The target is OLC1v1004829C1, from Mesangiospermae.

Target sequence: MDQDDSCRGRGRNKYFWTEDEVQILIQVLQSMACDPSWKTDSGFKSNYMSEVLKRILDIMPNFTKKVTPHLESKIKWLKSKFHCIIDMLRESGCQWNDVEQKIACEKQWFDSYCQTHKEANGMWDFKFPYLNQLELVYGRDRATGTELTLLFSSSAEKSVSQEF

Starting minibinder sequence: MSPEERERHRRFFEETLEFPIESFERQMRRIERLANDPAAGFSPERIAEARERAIRQFSQLLTFLLESRIKDLRQ

Computed backbone of the complex, before any changes:
């Protein structure tokens, strides 16, 4: 009956992120994105993930994950999905559905997009609850292309932006 | 309030709050477009859930940012 203690740090719970853990991670990233001592125009300063871990522990003292590999892997996944979705949203055929938290486009458009963007495979019915929250983390860095695409749309509801 | 205090508050707004507020407004405009789009067909209850979620997430962020700012002011 000693399987519990020796395996605690290696099971799927080390790589599994609870929703509370994900939300705290995103909250810390959001606050650091507003902090000039950690965020520049080109992204976070090197070694920022150690500060992320420190701030997570201040909020959740029982957090057991480490910078390597857990924060690195989860942050990479979040950033990758965010940019994949934002790249699709730059196209006039794709919109964001805030109700379902998924892309909204014609299936034919999506299939065609995936032919030249293999990273988008699997995104058709993919619920991503974090897009708007991550805009606060990454949206200042790369808004120019997305804003430009939205401005060239004929839609009257498109916002004015600083594309110029 | 002194000119120096006023400038610190202006910088806090511009560096910390302005982008989150703008992002929240963009999100709410998208939700309202769905609410007003007959082809989308979402029930009022589904729209209300999306609004509530957006407001809750923004409120939680704002609380966190303000608490961090207040902690800095007490230093």

Every structure and binding outcome described here is a computational prediction, and none comes from an experiment.

## Variant 1: R46M/I47W

R46M/I47W, in the binder's second helix, reduces predicted binding. Methionine rests against target V99 as arginine did, and tryptophan presses on the same valine, which isoleucine only grazed. Binder R26 gains target T149, but binder L34 loses V99. The bulky ring may disturb the fit around that valine, though neither mutation is tested alone. The starting design remains the current lead.

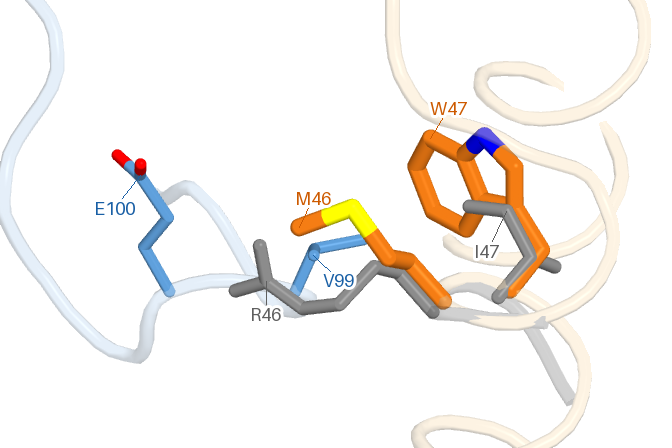
R46M/I47W beside target V99 and E100, with old side chains in gray, new ones in orange and target residues in blue. Throughout, dashed lines are the polar contacts of just the one model drawn; a bond that most other predictions lack is treated as absent in the text.

## Variant 2: R26N/R29M

With R26N/R29M in the first helix, computed binding holds level. Binder position 26 trades its salt bridge to target E135 for contact with target F152, while position 29 has no lasting partner before or after. That salt bridge therefore seems dispensable. Neither mutation is kept.

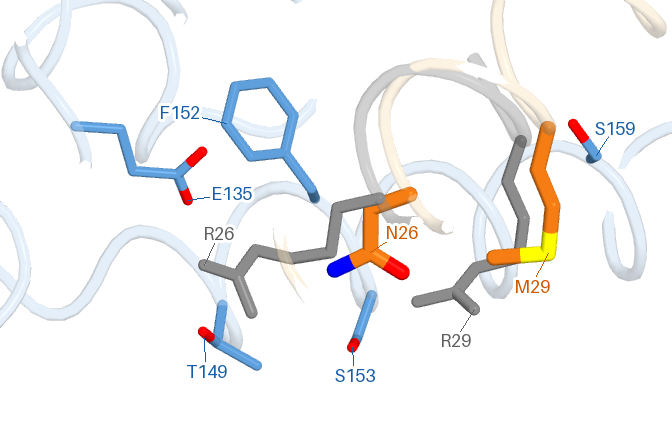
R26N/R29M with target E135, T149, F152 and S153.

## Variant 3: Q57E

Q57E, in the second helix, leaves predicted binding unchanged and is not adopted. Glutamate has nearly the shape of glutamine and lies against target Q133 in its place. The added negative charge forms no salt bridge, which may be why it brings no benefit.

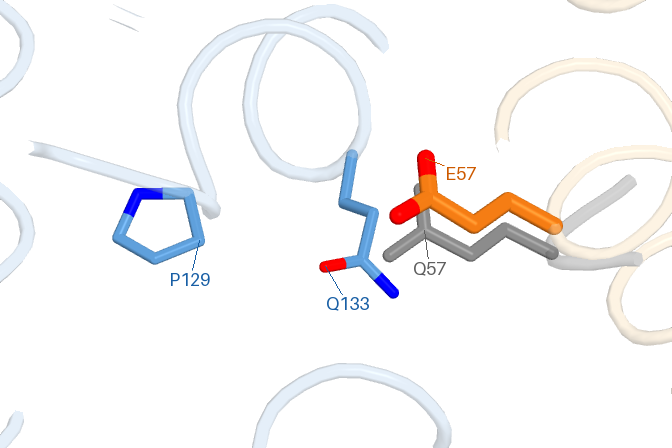
Q57E near target P129 and Q133.

## Variant 4: F19Y

The first-helix mutation F19Y is expected neither to help nor to hurt. The ring still sits against target E135, L136 and R140, but loses G139, and the new hydroxyl makes no hydrogen bond. Binder R26 and R30 pick up target T149 and F152, respectively, without evident benefit. The current lead keeps phenylalanine.

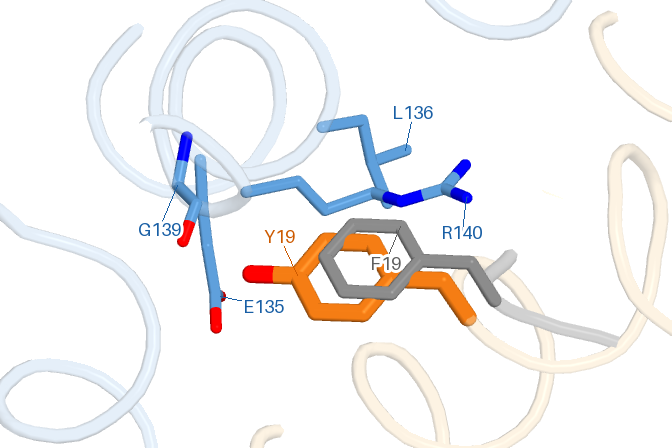
F19Y among target E135, L136, G139 and R140.

## Variant 5: S23V

Predicted binding is about the same after S23V, in the first helix. Serine's hydrogen bond to target E135 gives way to valine packing against E135 and L136. The nonpolar contact plausibly makes up for the lost polar one, and serine stays.

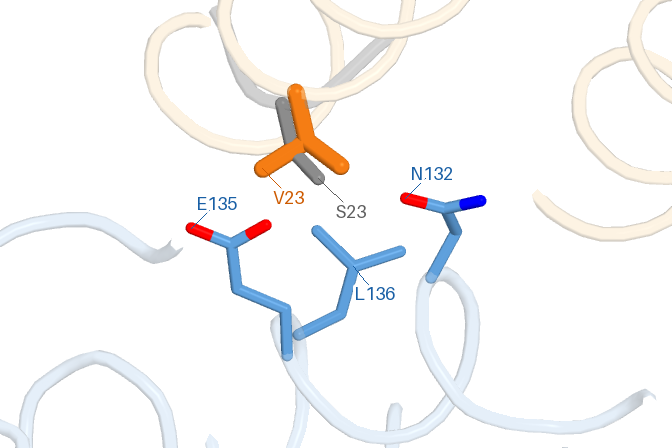
S23V alongside target N132, E135 and L136.

## Variant 6: Q60R

Q60R, in the second helix, makes no appreciable difference to computed binding. Glutamine has no consistent contact here, and the longer arginine only brushes target Q23 and Q27. Such a glancing approach probably offers too little to matter, and the mutation is dropped.

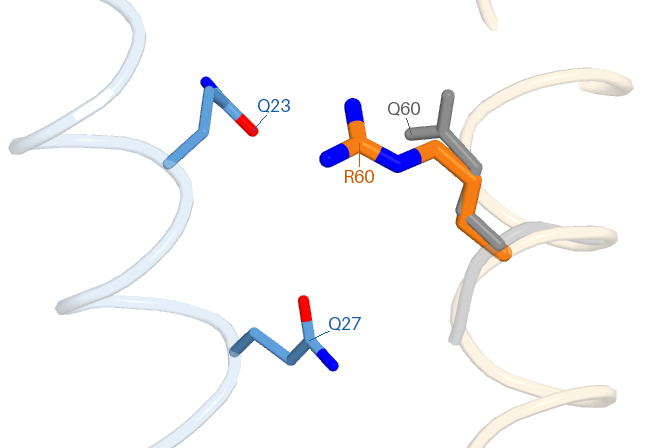
Q60R with target Q23 and Q27.

## Variant 7: R30L

With R30L in the first helix, computed binding goes down sharply. Arginine forms a salt bridge with target D98 and a hydrogen bond with target N132. Leucine touches target W96 and D98 but can make neither polar interaction. The likely cost is a carboxylate left beside a hydrophobic side chain without its charged partner. The current lead retains R30.

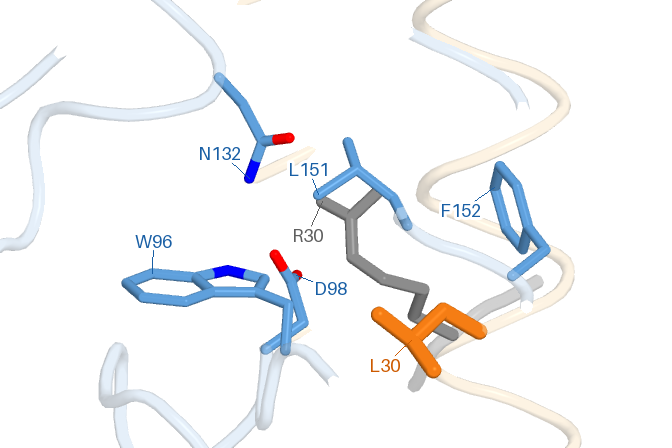
R30L amid target W96, D98, N132 and F152.

## Variant 8: R46Q

R46Q, in the second helix, has a neutral effect on predicted binding and is set aside. Arginine leans on target V99, whereas glutamine hardly reaches it. Since this contact appears expendable, the loss in variant 1 may owe more to the tryptophan, or to the pairing, than to removing arginine.

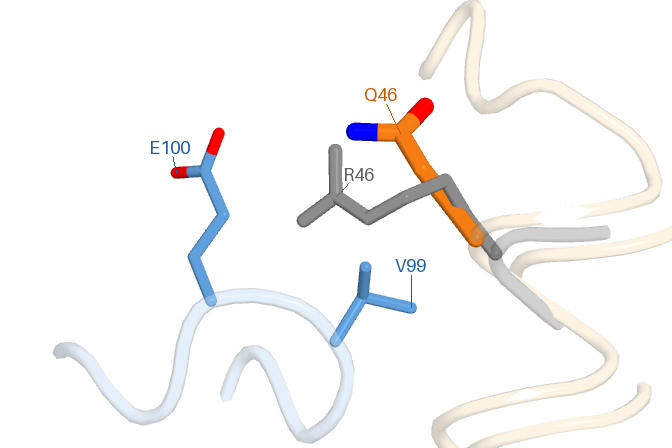
R46Q next to target V99 and E100.

## Variant 9: R29L

Computed binding stays where it was with R29L. Neither arginine nor leucine at this first-helix position holds a contact with the target, although neighboring binder R30 gains target F152. Together with variant 2, this suggests that position 29 contributes little. The mutation is not carried forward.

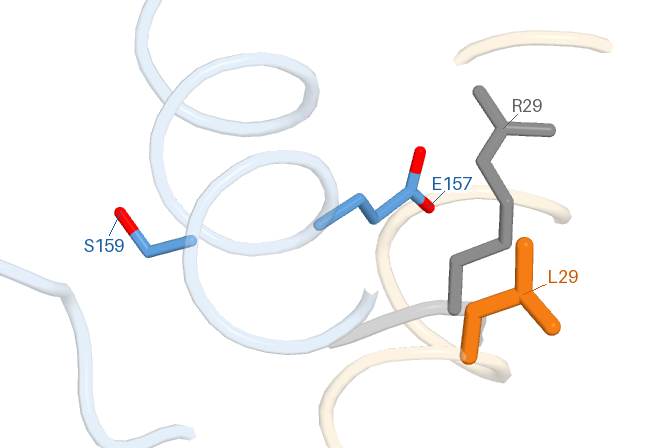
R29L with target E157 and S159.

## Variant 10: Q27R

Q27R, in the binder's first helix, leaves predicted binding essentially as it was. Both side chains lie against target N132, and arginine adds no salt bridge despite the nearby target D98. A new hydrogen bond from binder R53 to target Q101 brings no clear gain, so the current lead stands.

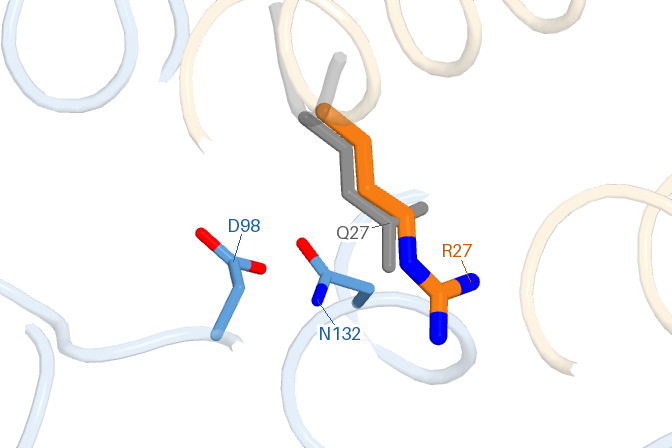
Binder Q27R near target D98 and N132.

## Variant 11: A40S

A40S, in the loop between the binder's helices, has no notable effect on computed binding. Neither residue engages the target steadily, so the added hydroxyl presumably has nothing to offer the interface. Alanine is retained.

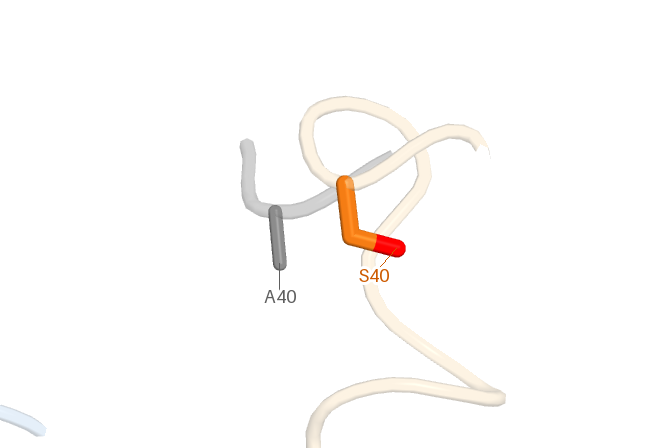
A40S, with no target residue near enough to be drawn.

## Variant 12: F19Y/R46Q

Combining mutations from both helices as F19Y/R46Q leaves predicted binding unchanged, just as each does alone. Tyrosine keeps the phenylalanine's contacts and adds hydrogen bonds to the backbone of target E135 and G139, while glutamine again only skims target V99. Extra hydrogen bonds need not pay off, perhaps because they replace bonds to water. The pair is not kept.

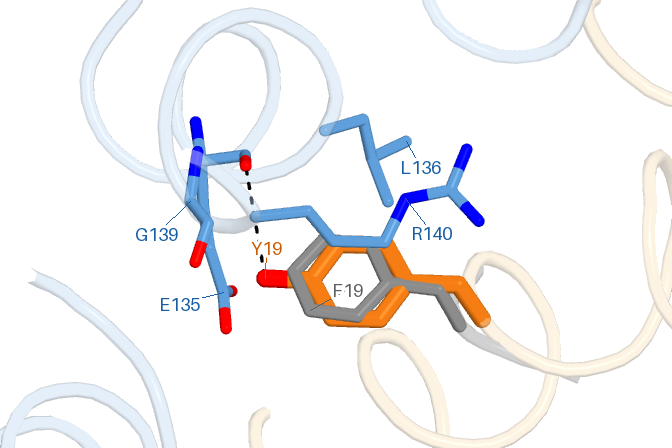
F19Y from this pair, with target E135, L136, G139 and R140.

## Variant 13: F19Y/F64L

F19Y/F64L improves predicted binding. Tyrosine now hydrogen-bonds to target E135 while resting on L136 and R140. In the second helix, the smaller leucine keeps phenylalanine's contacts with target Q27 and I59 but gives up S31. Elsewhere, binder P20, R30 and R33 gain target C34, F152 and A156, respectively, and binder I31 loses target D98.

Because F19Y alone is neutral, the gain seems to need leucine, which may fit more easily against the target's helical surface. Whether it also needs tyrosine is untested. This variant becomes the current lead.

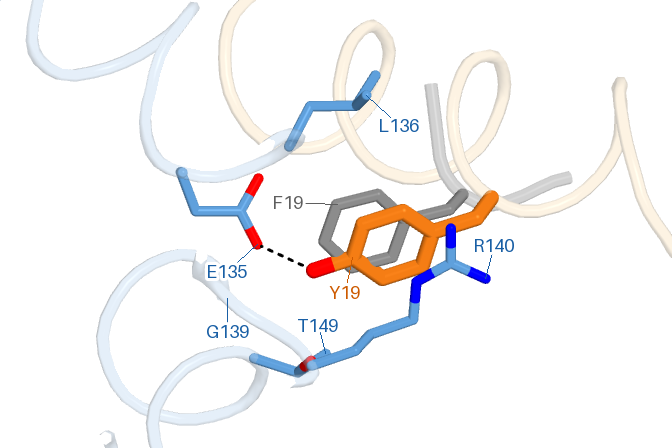
F19Y in this variant, surrounded by target E135, L136, R140 and T149.

## Variant 14: Q27R

Repeated on the current lead, Q27R again leaves computed binding level. Arginine takes over glutamine's contact with target N132, and binder R53 loses its hydrogen bond to the backbone of target D98. A positive charge here appears to add nothing in either background, so glutamine stays.

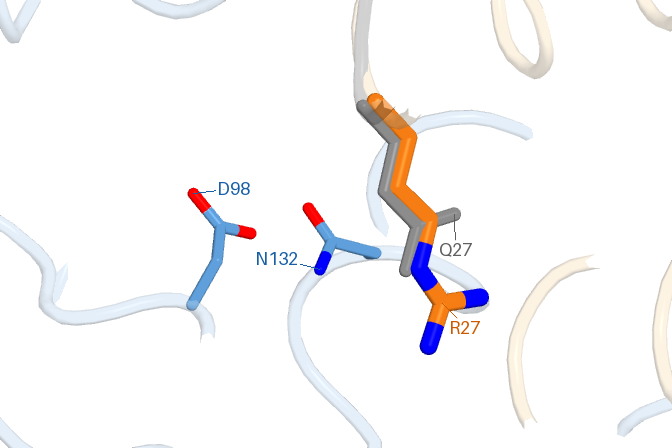
Binder Q27R beside target D98 and N132.

## Variant 15: Y19R/R30K

Y19R/R30K, both in the first helix, is expected to bind about as well as the current lead. Arginine 19 keeps contact with target L136 and R140 and swaps the hydrogen bond to E135 for one to the L136 backbone, but puts its positive charge close to that of R140. Lysine 30 loses the hydrogen bond to target N132 yet preserves the salt bridge to D98 and the bond to the F152 backbone.

Set against R30L, this points to positive charge as the key feature at position 30, although the paired mutations could mask each other. Neither is adopted.

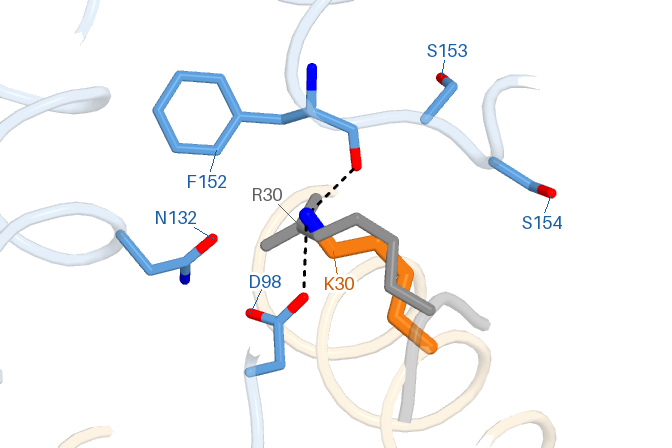
R30K with target D98, N132, F152 and S153.

## Variant 16: F42Y

The loop mutation F42Y produces no real change in predicted binding. Phenylalanine covers target N97, V99 and E100; tyrosine still covers the latter two and hydrogen-bonds to N97 and E100. Meanwhile, binder Y19 loses its bond to target E135, which may offset any benefit. The current lead keeps F42.

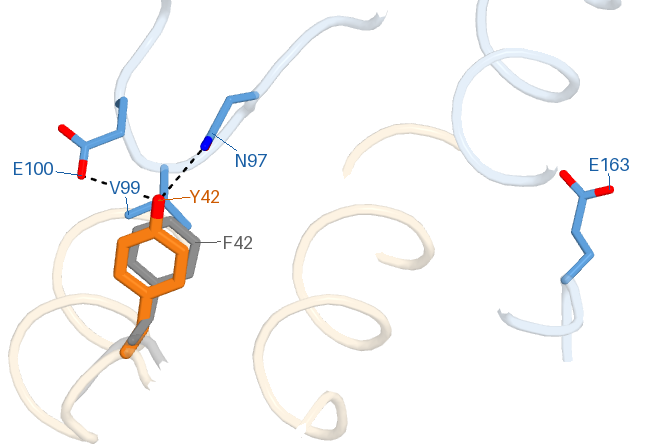
F42Y against target N97, V99 and E100.

## Variant 17: P20M

With P20M in the first helix, computed binding goes up by a large margin. Proline touches target C34 and L136, and methionine only L136, so the local contacts do not explain the gain. However, the binder settles into a different position, and the early part of its first helix engages the target: binder R8 hydrogen-bonds to the backbone of target P36, binder H9 lies against that proline, and binder F12 meets target C34. Hydrogen bonds from binder Y19 and Q60 to target E135 and Q27 are lost.

Proline lacks a backbone NH and tends to bend helices, so replacing it may let a more regular helix reach this patch. The variant becomes the current lead.

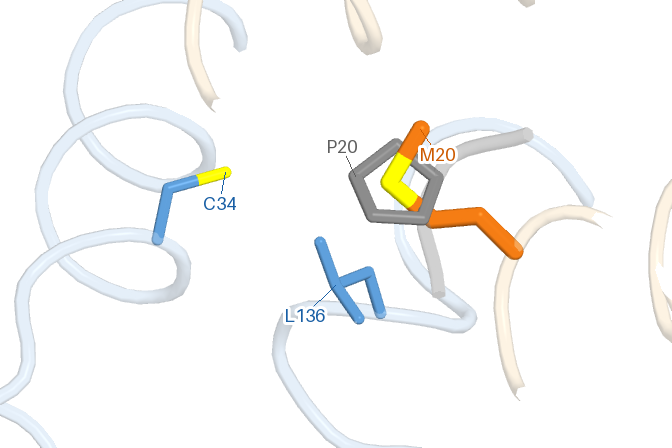
P20M near target C34 and L136.

## Variant 18: R26M/R53K

Predicted binding is unchanged by R26M/R53K, which alters both helices. Methionine gives up the salt bridge to target E135 and the contact with F152 but stays against T149 and S153. Lysine loses arginine's hydrogen bond to the target D98 backbone and only grazes Q101 and P129. A new salt bridge between binder R46 and target E100 may compensate. The pair is not carried forward.

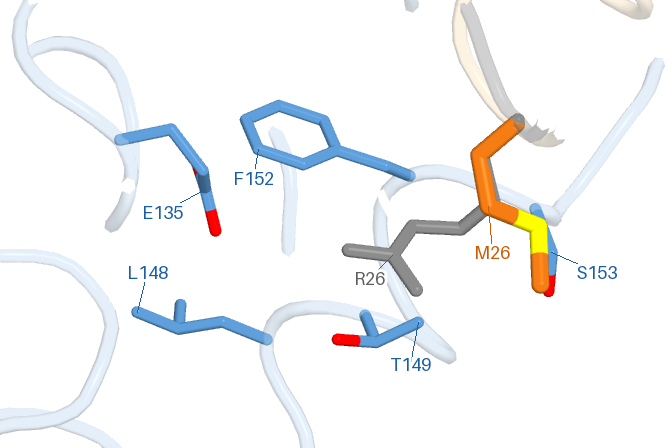
R26M with target E135, T149, F152 and S153.

## The final design and what the target favors

The best design is variant 17, which carries F19Y/P20M/F64L and has far better predicted binding than the start, with a confidently modelled interface.

Final sequence: MSPEERERHRRFFEETLEYMIESFERQMRRIERLANDPAAGFSPERIAEARERAIRQFSQLLTLLLESRIKDLRQ

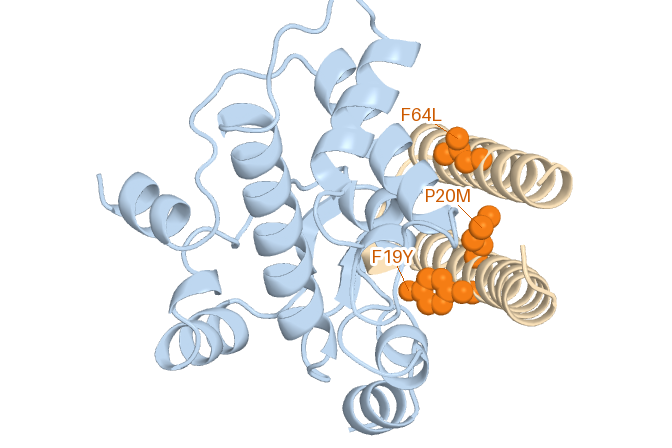
The final complex, with the target in pale blue, the binder in pale orange and the F19Y/P20M/F64L side chains as orange spheres.

The predictions favor a positive side chain at binder position 30, paired with target D98: arginine serves, and lysine appears tolerated. They strongly favor methionine over proline at position 20, beside target L136, in an arrangement that brings binder R8, H9 and F12 onto the target surface around C34 and P36. Leucine is preferred to phenylalanine at position 64, facing target Q27, Q30 and S31, at least alongside binder Y19.

Position 19 accepts several large side chains against target L136 and R140. Hydrophobic binder L34 and an aromatic ring at 42 cover target V99, and binder L61 meets target Q30 and L136, though neither leucine is varied. The substitutions tried at binder positions 23, 26, 27, 29, 40, 42, 53, 57 and 60 bring no predicted gain, even where they add a charge or hydrogen bonds. The choices to avoid, on these predictions, are a nonpolar residue at 30, proline at 20 and, less certainly, added bulk at 47 beside target V99.